Client: The target is a PH domain-containing protein from Nostocales, and the site is a mostly helical surface.

Its sequence: MVNEQHHFTSPEQQETEVWIDLMRERLKYLPNKLLAAEIEHYLKTIEENLHNQSLIDNCLYNIQILRLKSQQQPWIKLN

The starting antibody Fv: VH: QVQLVQSGAEVKKPGSSVKVSCKASGGTFSDDLISWVRQAPGQGLEYLGYIFPDYGKINYNEKFKGRVTITADKSTSTAYMELSSLRSEDTAVYYCARLGLSFGRKPSIRYVWGQGTMVTVSS VL: DVVMTQSPLSLPVTLGQPASISCRSSQSLLKLRRWEYLNWFQQRPGQSPRRLIYQVSYRDSGVPDRFSGSGSGTDFTLKISRVEAEDVGVYYCMQSTGSPYTFGQGTKLEIK

Folding the sequences together gives this model.
């Protein structure tokens, strides 16, 4: 029997959980561990509130701010 | 649209080196995982390694460790793969592939391949 | 290394009929991470590969719903409910759960 209790009912929610896992993999290599912990806090908040798009949007915004702080070079000029 | 554009085909002699470039456009390069994969004529796909450009973290397939060097330049959104001590069996199309994470209105995941770079090793 | 084994390696199919491709890993992908990063790629003749399926069963953007993935642990399947002419090409499974990432040998799908 497939354990349906371990699957999300929405493809979007499941993609979000995979996205979080992939972000966590990247965080392992972030040199600034305090920033990594702050980002992890927002990832946990998203993970615990997959149904709340407004909260997810706010978390994503804050993660973007923190990631910009962790980047010290002007990669944006490549766009 | 997210795209990867690779450098052109190369013909090399055994024992030399080749450096293939992979320029990303669209999205955010620093959030990506850039993988390198090759395909010998008529054969399947073979993984070479990856890089996280934001952190410079690199992972190599041990089969190629010592001969392959993967780098990235965030300022130009370009990843590089250099293969040294070339042999005839290194003749292949070399691909870069990009696993990108998006922060848009919702989290999303994208996977994009470059067009490939033919490297021919012959005497 | 996790060895990925595909079967069949050659798959002639009549247009409009279903097709099924098997992929088996030499060790359980669940033992390595919470999520099974088992991917399916399609490579049409003369083109770069394209991802069809990620995490066993989730279709990538723009992939028709006639493609579906299933499986768990060591046994995985890609199904095409009704084969169309544009489906001709080579299909690869790939695990990205453990290092190094490894591909199956490929399955060449042809219209007979």
């Amino acid at each position: 029997m497939v354990n349906e209790q371990h699957h999300f009912t929405s493809p979007e929610q499941q993609e979000t959980e995979v996205w979080i896992d992939l972000m966590r993999e990247r965080l392992k290599y972030l040199p600034n561990k305090l920033l990594a912990a702050e980002i992890e806090h927002y990832l946990k908040t998203i993970e615990e509130n997959l149904h709340n798009q407004s909260l997810i949007d706010n978390c994503l915004y804050n993660i973007q701010i923190l990631r910009l702080k962790s980047q010290q070079q002007p990669w944006i000029k490549l766009n | 649209q997210v795209q990867l554009v690779q450098s052109g085909a190369e013909v090399k002699k055994p024992g030399s080196s080749v450096k293939v470039s992979c320029k990303a456009s669209g999205g955010t390069f620093s959030d990506d995982l850039i993988s390198w994969v090759r395909q010998a004529p008529g054969q399947g796909l073979e993984y070479l390694g990856y890089i996280f450009p934001d952190y410079g973290k690199i992972n190599y397939n041990e089969k190629f460790k010592g001969r392959v060097t993967i780098t990235a330049d965030k300022s130009t959104s370009t990843a590089y793969m250099e293969l040294s001590s070339l042999r005839s069996e290194d003749t292949a199309v070399y691909y870069c592939a990009r696993l990108g994470l998006s922060f848009g209105r919702k989290p999303s995941i994208r996977y994009v391949w470059g067009q490939g770079t033919m490297v021919t090793v012959s005497s | 290394d996790v060895v990925m084994t595909q079967s069949p390696l050659s798959l002639p199919v009549t247009l409009g009929q279903p097709a099924s491709i098997s992929c088996r890993s030499s060790q359980s992908l669940l033992k390595l991470r919470r999520w099974e990063y088992l991917n399916w790629f399609q490579q049409r003749p003369g083109q770069s590969p394209r991802r069809l399926i990620y995490q066993v069963s989730y279709r990538d953007s723009g992939v028709p719903d006639r493609f579906s993935g299933s499986g768990s642990g060591t046994d995985f399947t890609l199904k095409i409910s009704r084969v169309e002419a544009e489906d001709v090409g080579v299909y690869y499974c790939m695990q990205s759960t453990g290092s190094p990432y490894t591909f199956g040998q490929g399955t060449k799908l042809e219209i007979k």

How should I read the mutants?

Consultant: The structures, and every verdict on whether binding improves, declines or holds, are computed rather than measured. Each mutant is built on and compared with the incumbent, the best design so far. Numbering is sequential along each chain.

Client: What does heavy-chain Gly26→Gln + Leu101→Arg do?

Consultant: It is far less likely to bind, by the model. Gly26 has no consistent target contact, whereas Leu101 in CDR-H3 nestles against target Trp19, Leu22, Met23 and Arg26. The mutant has no reliable pose. A charge in that largely nonpolar patch is the likelier cause, though the mutations are not separated.

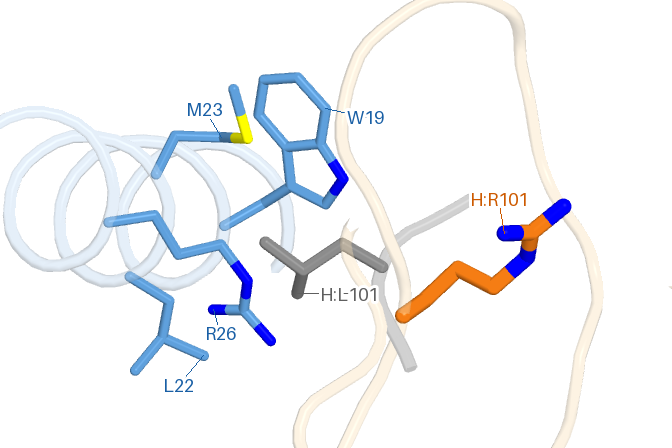
Heavy-chain Leu101→Arg overlaid on the earlier pose, with the old side chain gray, the new one orange, and target Trp19, Leu22, Met23 and Arg26 blue. Dashes in these pictures mark polar contacts in a single prediction; only those that persist from model to model count as bonds in the text.

Client: And heavy-chain Tyr55→Asp?

Consultant: It underperforms in silico. This CDR-H2 tyrosine lies against target Arg26, Tyr29 and Leu30 and hydrogen-bonds to Arg67. Aspartate's placement is uncertain, but it is probably too small and polar to cover that surface.

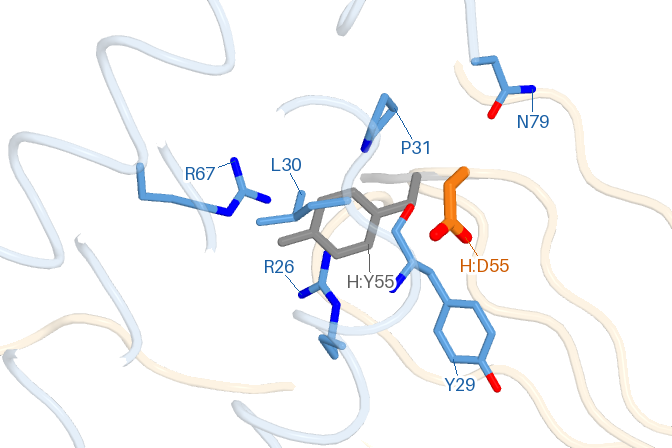
Heavy-chain Tyr55→Asp with target Arg26, Tyr29, Leu30 and Arg67.

Client: What about heavy-chain Tyr55→Phe + Leu99→Phe?

Consultant: This is expected to be a weaker binder. Phenylalanine at 55 lacks the hydroxyl for bonding to target Arg67, while extra bulk at 99 in CDR-H3 might disturb that residue's backbone hydrogen bond to target Arg26. No dependable pose emerges, and either mutation could be responsible.

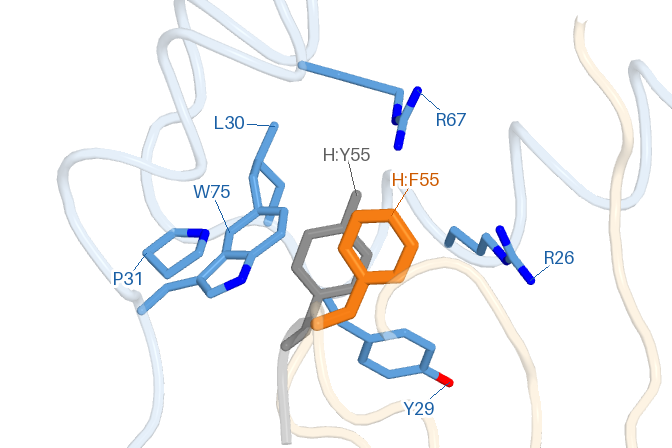
Heavy-chain Tyr55→Phe with target Arg26, Tyr29, Leu30 and Arg67.

Client: How does heavy-chain Ile109→Lys fare?

Consultant: In silico, it underperforms badly. Ile109 in CDR-H3 touches target Glu15, Val18, Trp19 and Leu22, with a backbone hydrogen bond to Glu15. Lysine cannot be placed with confidence; presumably any attraction to the glutamate fails to repay the loss of branched, nonpolar packing.

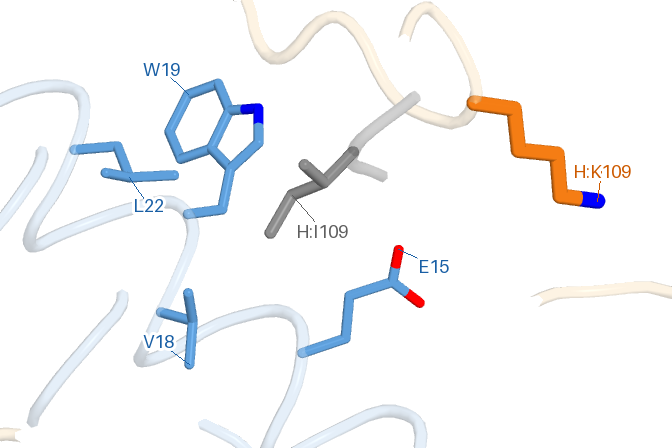
Heavy-chain Ile109→Lys overlaid on the earlier pose, with target Glu15, Val18, Trp19 and Leu22.

Client: And heavy-chain Pro107→Gly?

Consultant: The model makes binding much less likely. Pro107 rests on target Thr16, Trp19 and Leu60, and the mutant's pose is unresolved. Glycine removes the ring and frees the backbone, which may cost CDR-H3 both contact surface and shape.

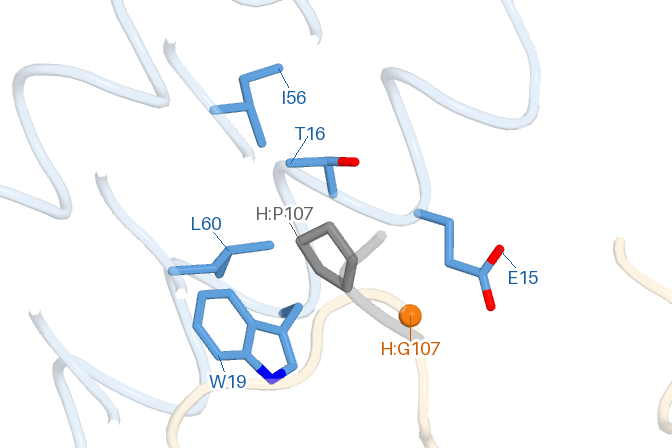
Heavy-chain Pro107→Gly with target Thr16, Trp19 and Leu60.

Client: What happens with heavy-chain Lys57→Asp?

Consultant: Predicted binding is about the same. Either residue leans on target Tyr29 from CDR-H2, suggesting that charge matters little here. Light-chain Tyr58 gains contact with target Val18, but the starting design remains the incumbent.

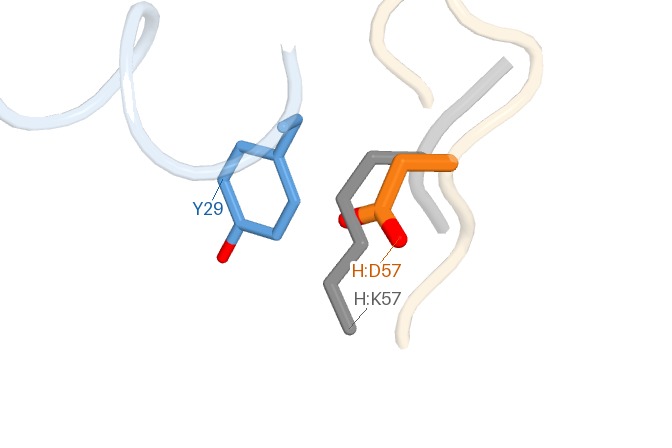
Heavy-chain Lys57→Asp with target Tyr29.

Client: What about heavy-chain Tyr55→Glu + light-chain Gln55→Phe?

Consultant: A weaker binder is expected. The pair replaces the ring lying on target Arg26, Tyr29 and Leu30, and the CDR-L2 glutamine touching target Val18. The new contacts are uncertain. The result echoes the other tyrosine replacements, though the light-chain mutation may contribute.

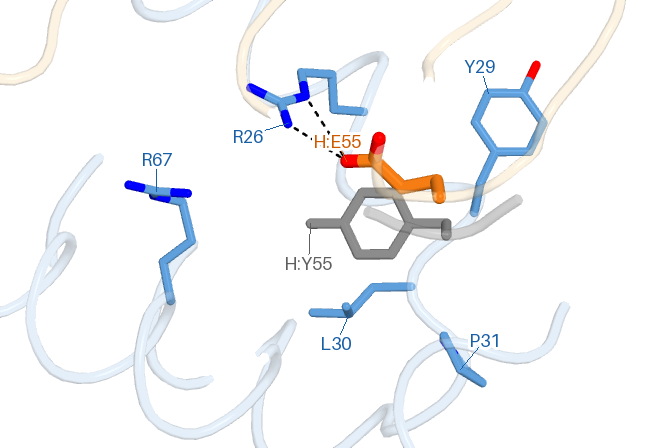
Heavy-chain Tyr55→Glu with target Arg26, Tyr29, Leu30 and Arg67.

Client: And heavy-chain Phe103→Pro?

Consultant: It falls far short of the incumbent in silico. Phe103 in CDR-H3 spans target Trp19, Met23, Ile63, Gln64 and Arg67. The mutant gives no trustworthy pose; proline probably lacks that reach and may bend the loop.

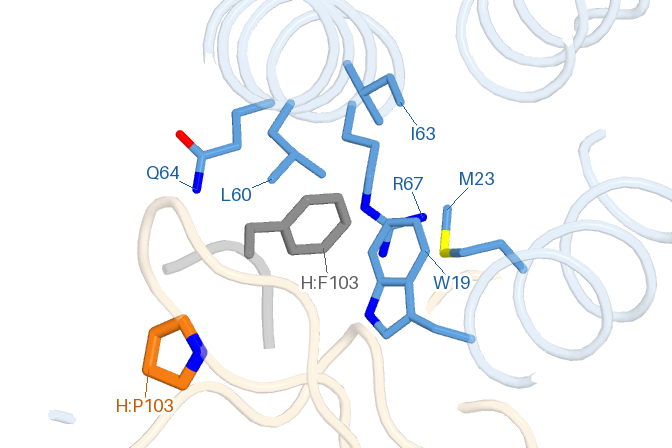
Heavy-chain Phe103→Pro overlaid on the earlier pose, with target Trp19, Met23, Ile63, Gln64 and Arg67.

Client: How about heavy-chain Leu101→Asp?

Consultant: It is expected to be a much weaker binder. Leucine's fit against target Trp19, Leu22, Met23 and Arg26 gives way to no clear arrangement. Burying a carboxylate there is probably costly, even near an arginine.

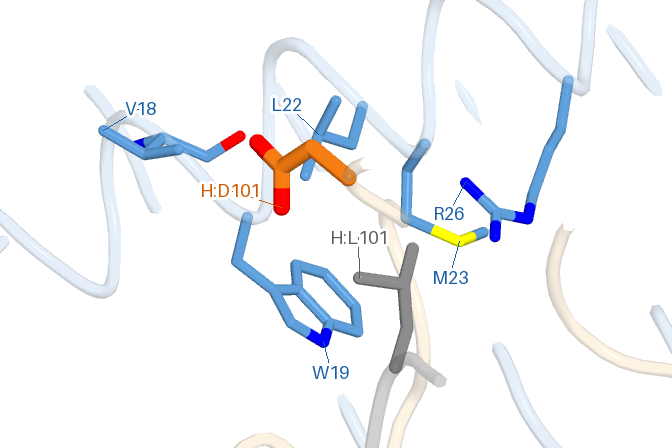
Heavy-chain Leu101→Asp overlaid on the earlier pose, with target Trp19, Leu22, Met23 and Arg26.

Client: What does heavy-chain Phe29→His do?

Consultant: It outperforms the start in silico and becomes the incumbent. Neither residue at this CDR-H1 position consistently touches the target. Elsewhere, heavy-chain Asp31 gains contact with target Met23, and heavy-chain Arg105 forms a salt bridge with target Asp57. Heavy-chain Ser30 loses its hydrogen bond to target Gln71, and heavy-chain Pro107 leaves target Thr16. The effect may be indirect; these contacts do not settle it.

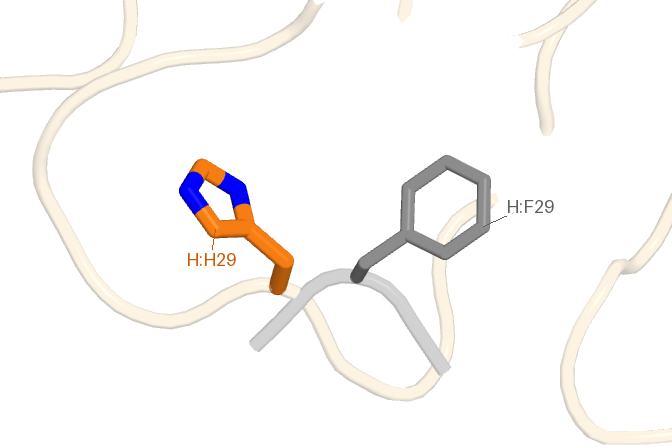
Heavy-chain Phe29→His, with no target residue near enough to draw.

Client: And heavy-chain Phe103→Leu?

Consultant: It is about as likely to bind, by the model, so Phe103 stays. Leucine keeps contact with target Trp19, Ile63 and Gln64 but not Met23. Heavy-chain Pro107 regains target Thr16, while heavy-chain Arg105 loses its salt bridge. A sizeable nonpolar side chain seems sufficient here, aromatic or not.

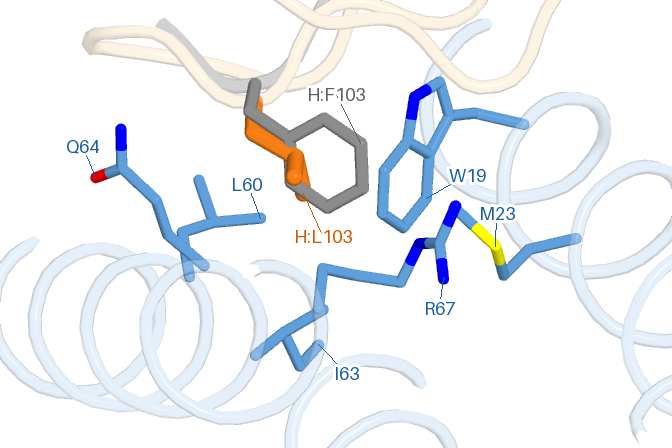
Heavy-chain Phe103→Leu with target Trp19, Met23, Ile63 and Gln64.

Client: What about light-chain Leu32→Ser + Trp35→Tyr?

Consultant: This is expected to be a much stronger binder, and both CDR-L1 mutations join the incumbent. Leu32 has no regular partner, whereas serine hydrogen-bonds to target Asp21. Trp35 covers target Glu17 and Asp21; tyrosine covers Val18 and Asp21. Light-chain Lys31 and Tyr58 also pick up target Glu25 and Val18, respectively. Smaller, hydroxyl-bearing side chains may suit this acidic stretch, but neither mutation can take the credit alone.

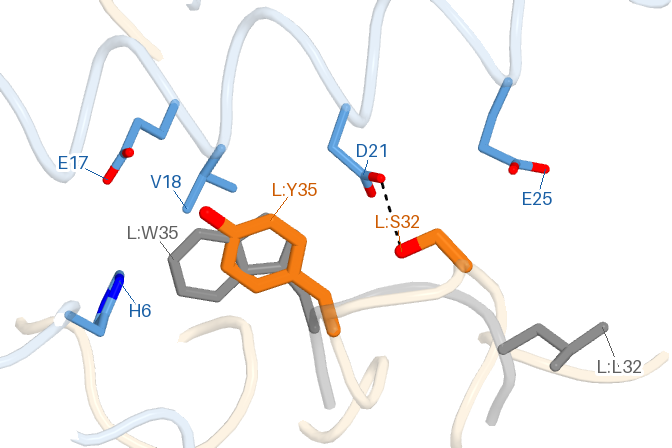
Light-chain Leu32→Ser + Trp35→Tyr with target Glu17, Val18, Asp21 and Glu25.

Client: How does heavy-chain Leu101→Phe fare?

Consultant: It underperforms by a wide margin in silico. Like leucine, phenylalanine meets target Trp19, Leu22, Met23 and Arg26. However, heavy-chain Leu99 loses its backbone hydrogen bond to target Arg26, heavy-chain Ile109 loses packing against target Glu15, and light-chain Arg33 approaches the like-charged target Arg24. The larger ring probably displaces its neighbours, so being nonpolar appears insufficient here.

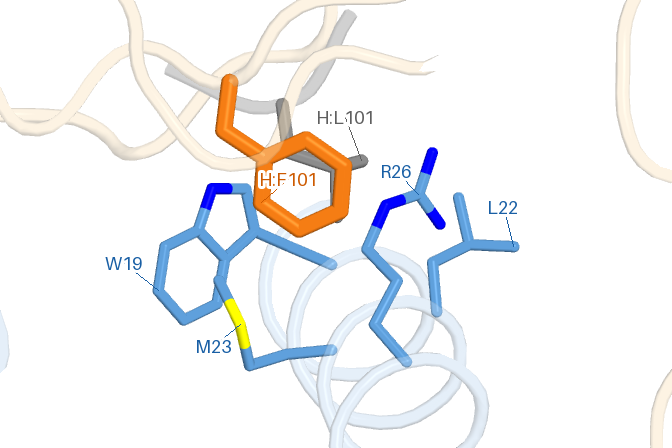
Heavy-chain Leu101→Phe with target Trp19, Leu22, Met23 and Arg26.

Client: And light-chain Ser32→Arg?

Consultant: By the model, it is less likely to bind, so serine stays. Arginine trades the hydrogen bond to target Asp21 for a salt bridge, but sits near target Lys28. Heavy-chain Tyr55 gains a hydrogen bond to target Arg67, while heavy-chain Asp31 and Phe103 stop packing there, and light-chain Lys31 leaves target Glu25. Repulsion and bulk plausibly outweigh the new bonds.

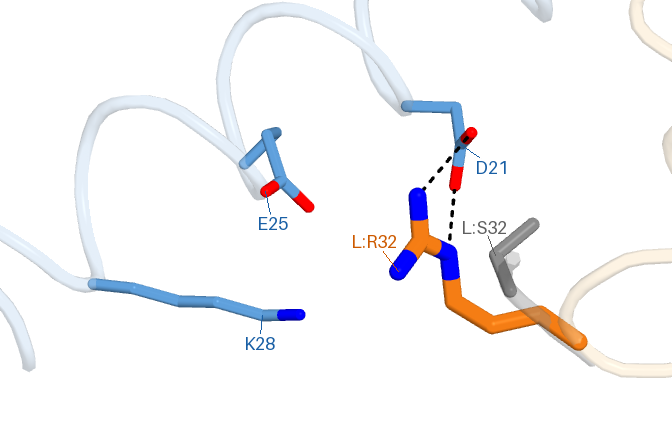
Light-chain Ser32→Arg with target Asp21, Glu25 and Lys28.

Client: What happens with heavy-chain Phe52→Leu?

Consultant: It is more likely to bind, by the model, and becomes the incumbent. Both side chains sit in CDR-H2 against target Arg26 and Tyr29. Leucine may fit more comfortably, but the unchanged contacts do not explain the gain.

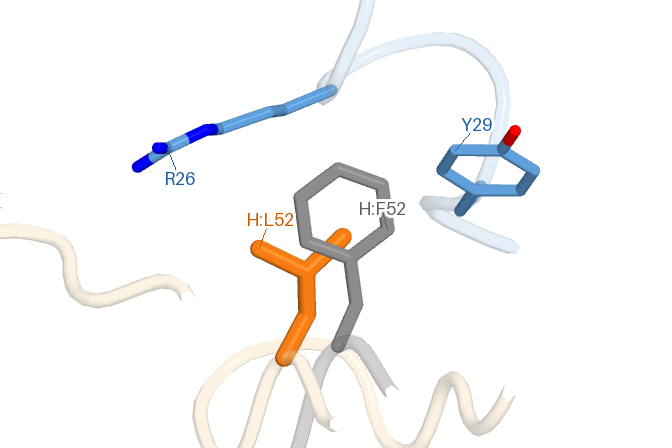
Heavy-chain Phe52→Leu with target Arg26 and Tyr29.

Client: Which design ranks highest overall?

Consultant: The one carrying heavy-chain Phe29→His + Phe52→Leu and light-chain Leu32→Ser + Trp35→Tyr. It far outperforms the start in silico, with a confidently predicted interface in which heavy-chain His29 now touches target Gln64.

Its sequence: VH: QVQLVQSGAEVKKPGSSVKVSCKASGGTHSDDLISWVRQAPGQGLEYLGYILPDYGKINYNEKFKGRVTITADKSTSTAYMELSSLRSEDTAVYYCARLGLSFGRKPSIRYVWGQGTMVTVSS VL: DVVMTQSPLSLPVTLGQPASISCRSSQSLLKSRRYEYLNWFQQRPGQSPRRLIYQVSYRDSGVPDRFSGSGSGTDFTLKISRVEAEDVGVYYCMQSTGSPYTFGQGTKLEIK

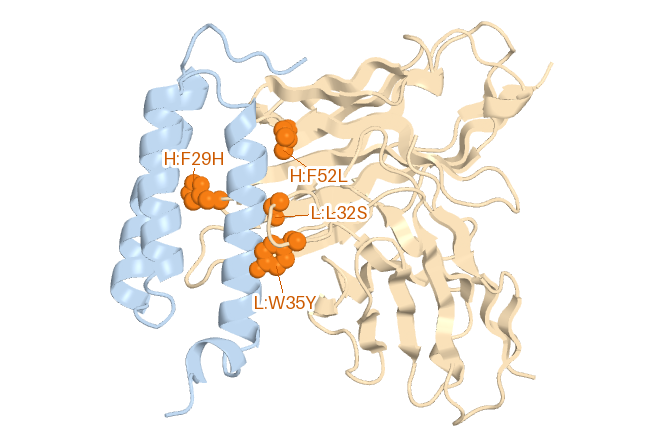
The whole final complex, target pale blue and binder pale orange, with side chains that differ from the start as orange spheres.

Client: So what does this target want from a binder?

Consultant: The predictions favor a closely fitted, nonpolar CDR-H3 around target Trp19, Leu22 and Met23: in the heavy chain, leucine at 101, phenylalanine or leucine at 103, proline at 107 and isoleucine at 109. Beside target Arg26 and Tyr29, they favor heavy-chain Tyr55 and Leu52, while position 57 accepts lysine or aspartate. Histidine is preferred to phenylalanine at heavy-chain 29, for unclear reasons. Around target Asp21, they favor light-chain Ser32 and Tyr35 as a pair.

In the heavy chain, they argue against charge or an aromatic ring at 101, lysine at 109, proline at 103, glycine at 107 and acidic residues at 55. They also disfavor arginine at light-chain 32, where a salt bridge comes with a like-charged neighbour.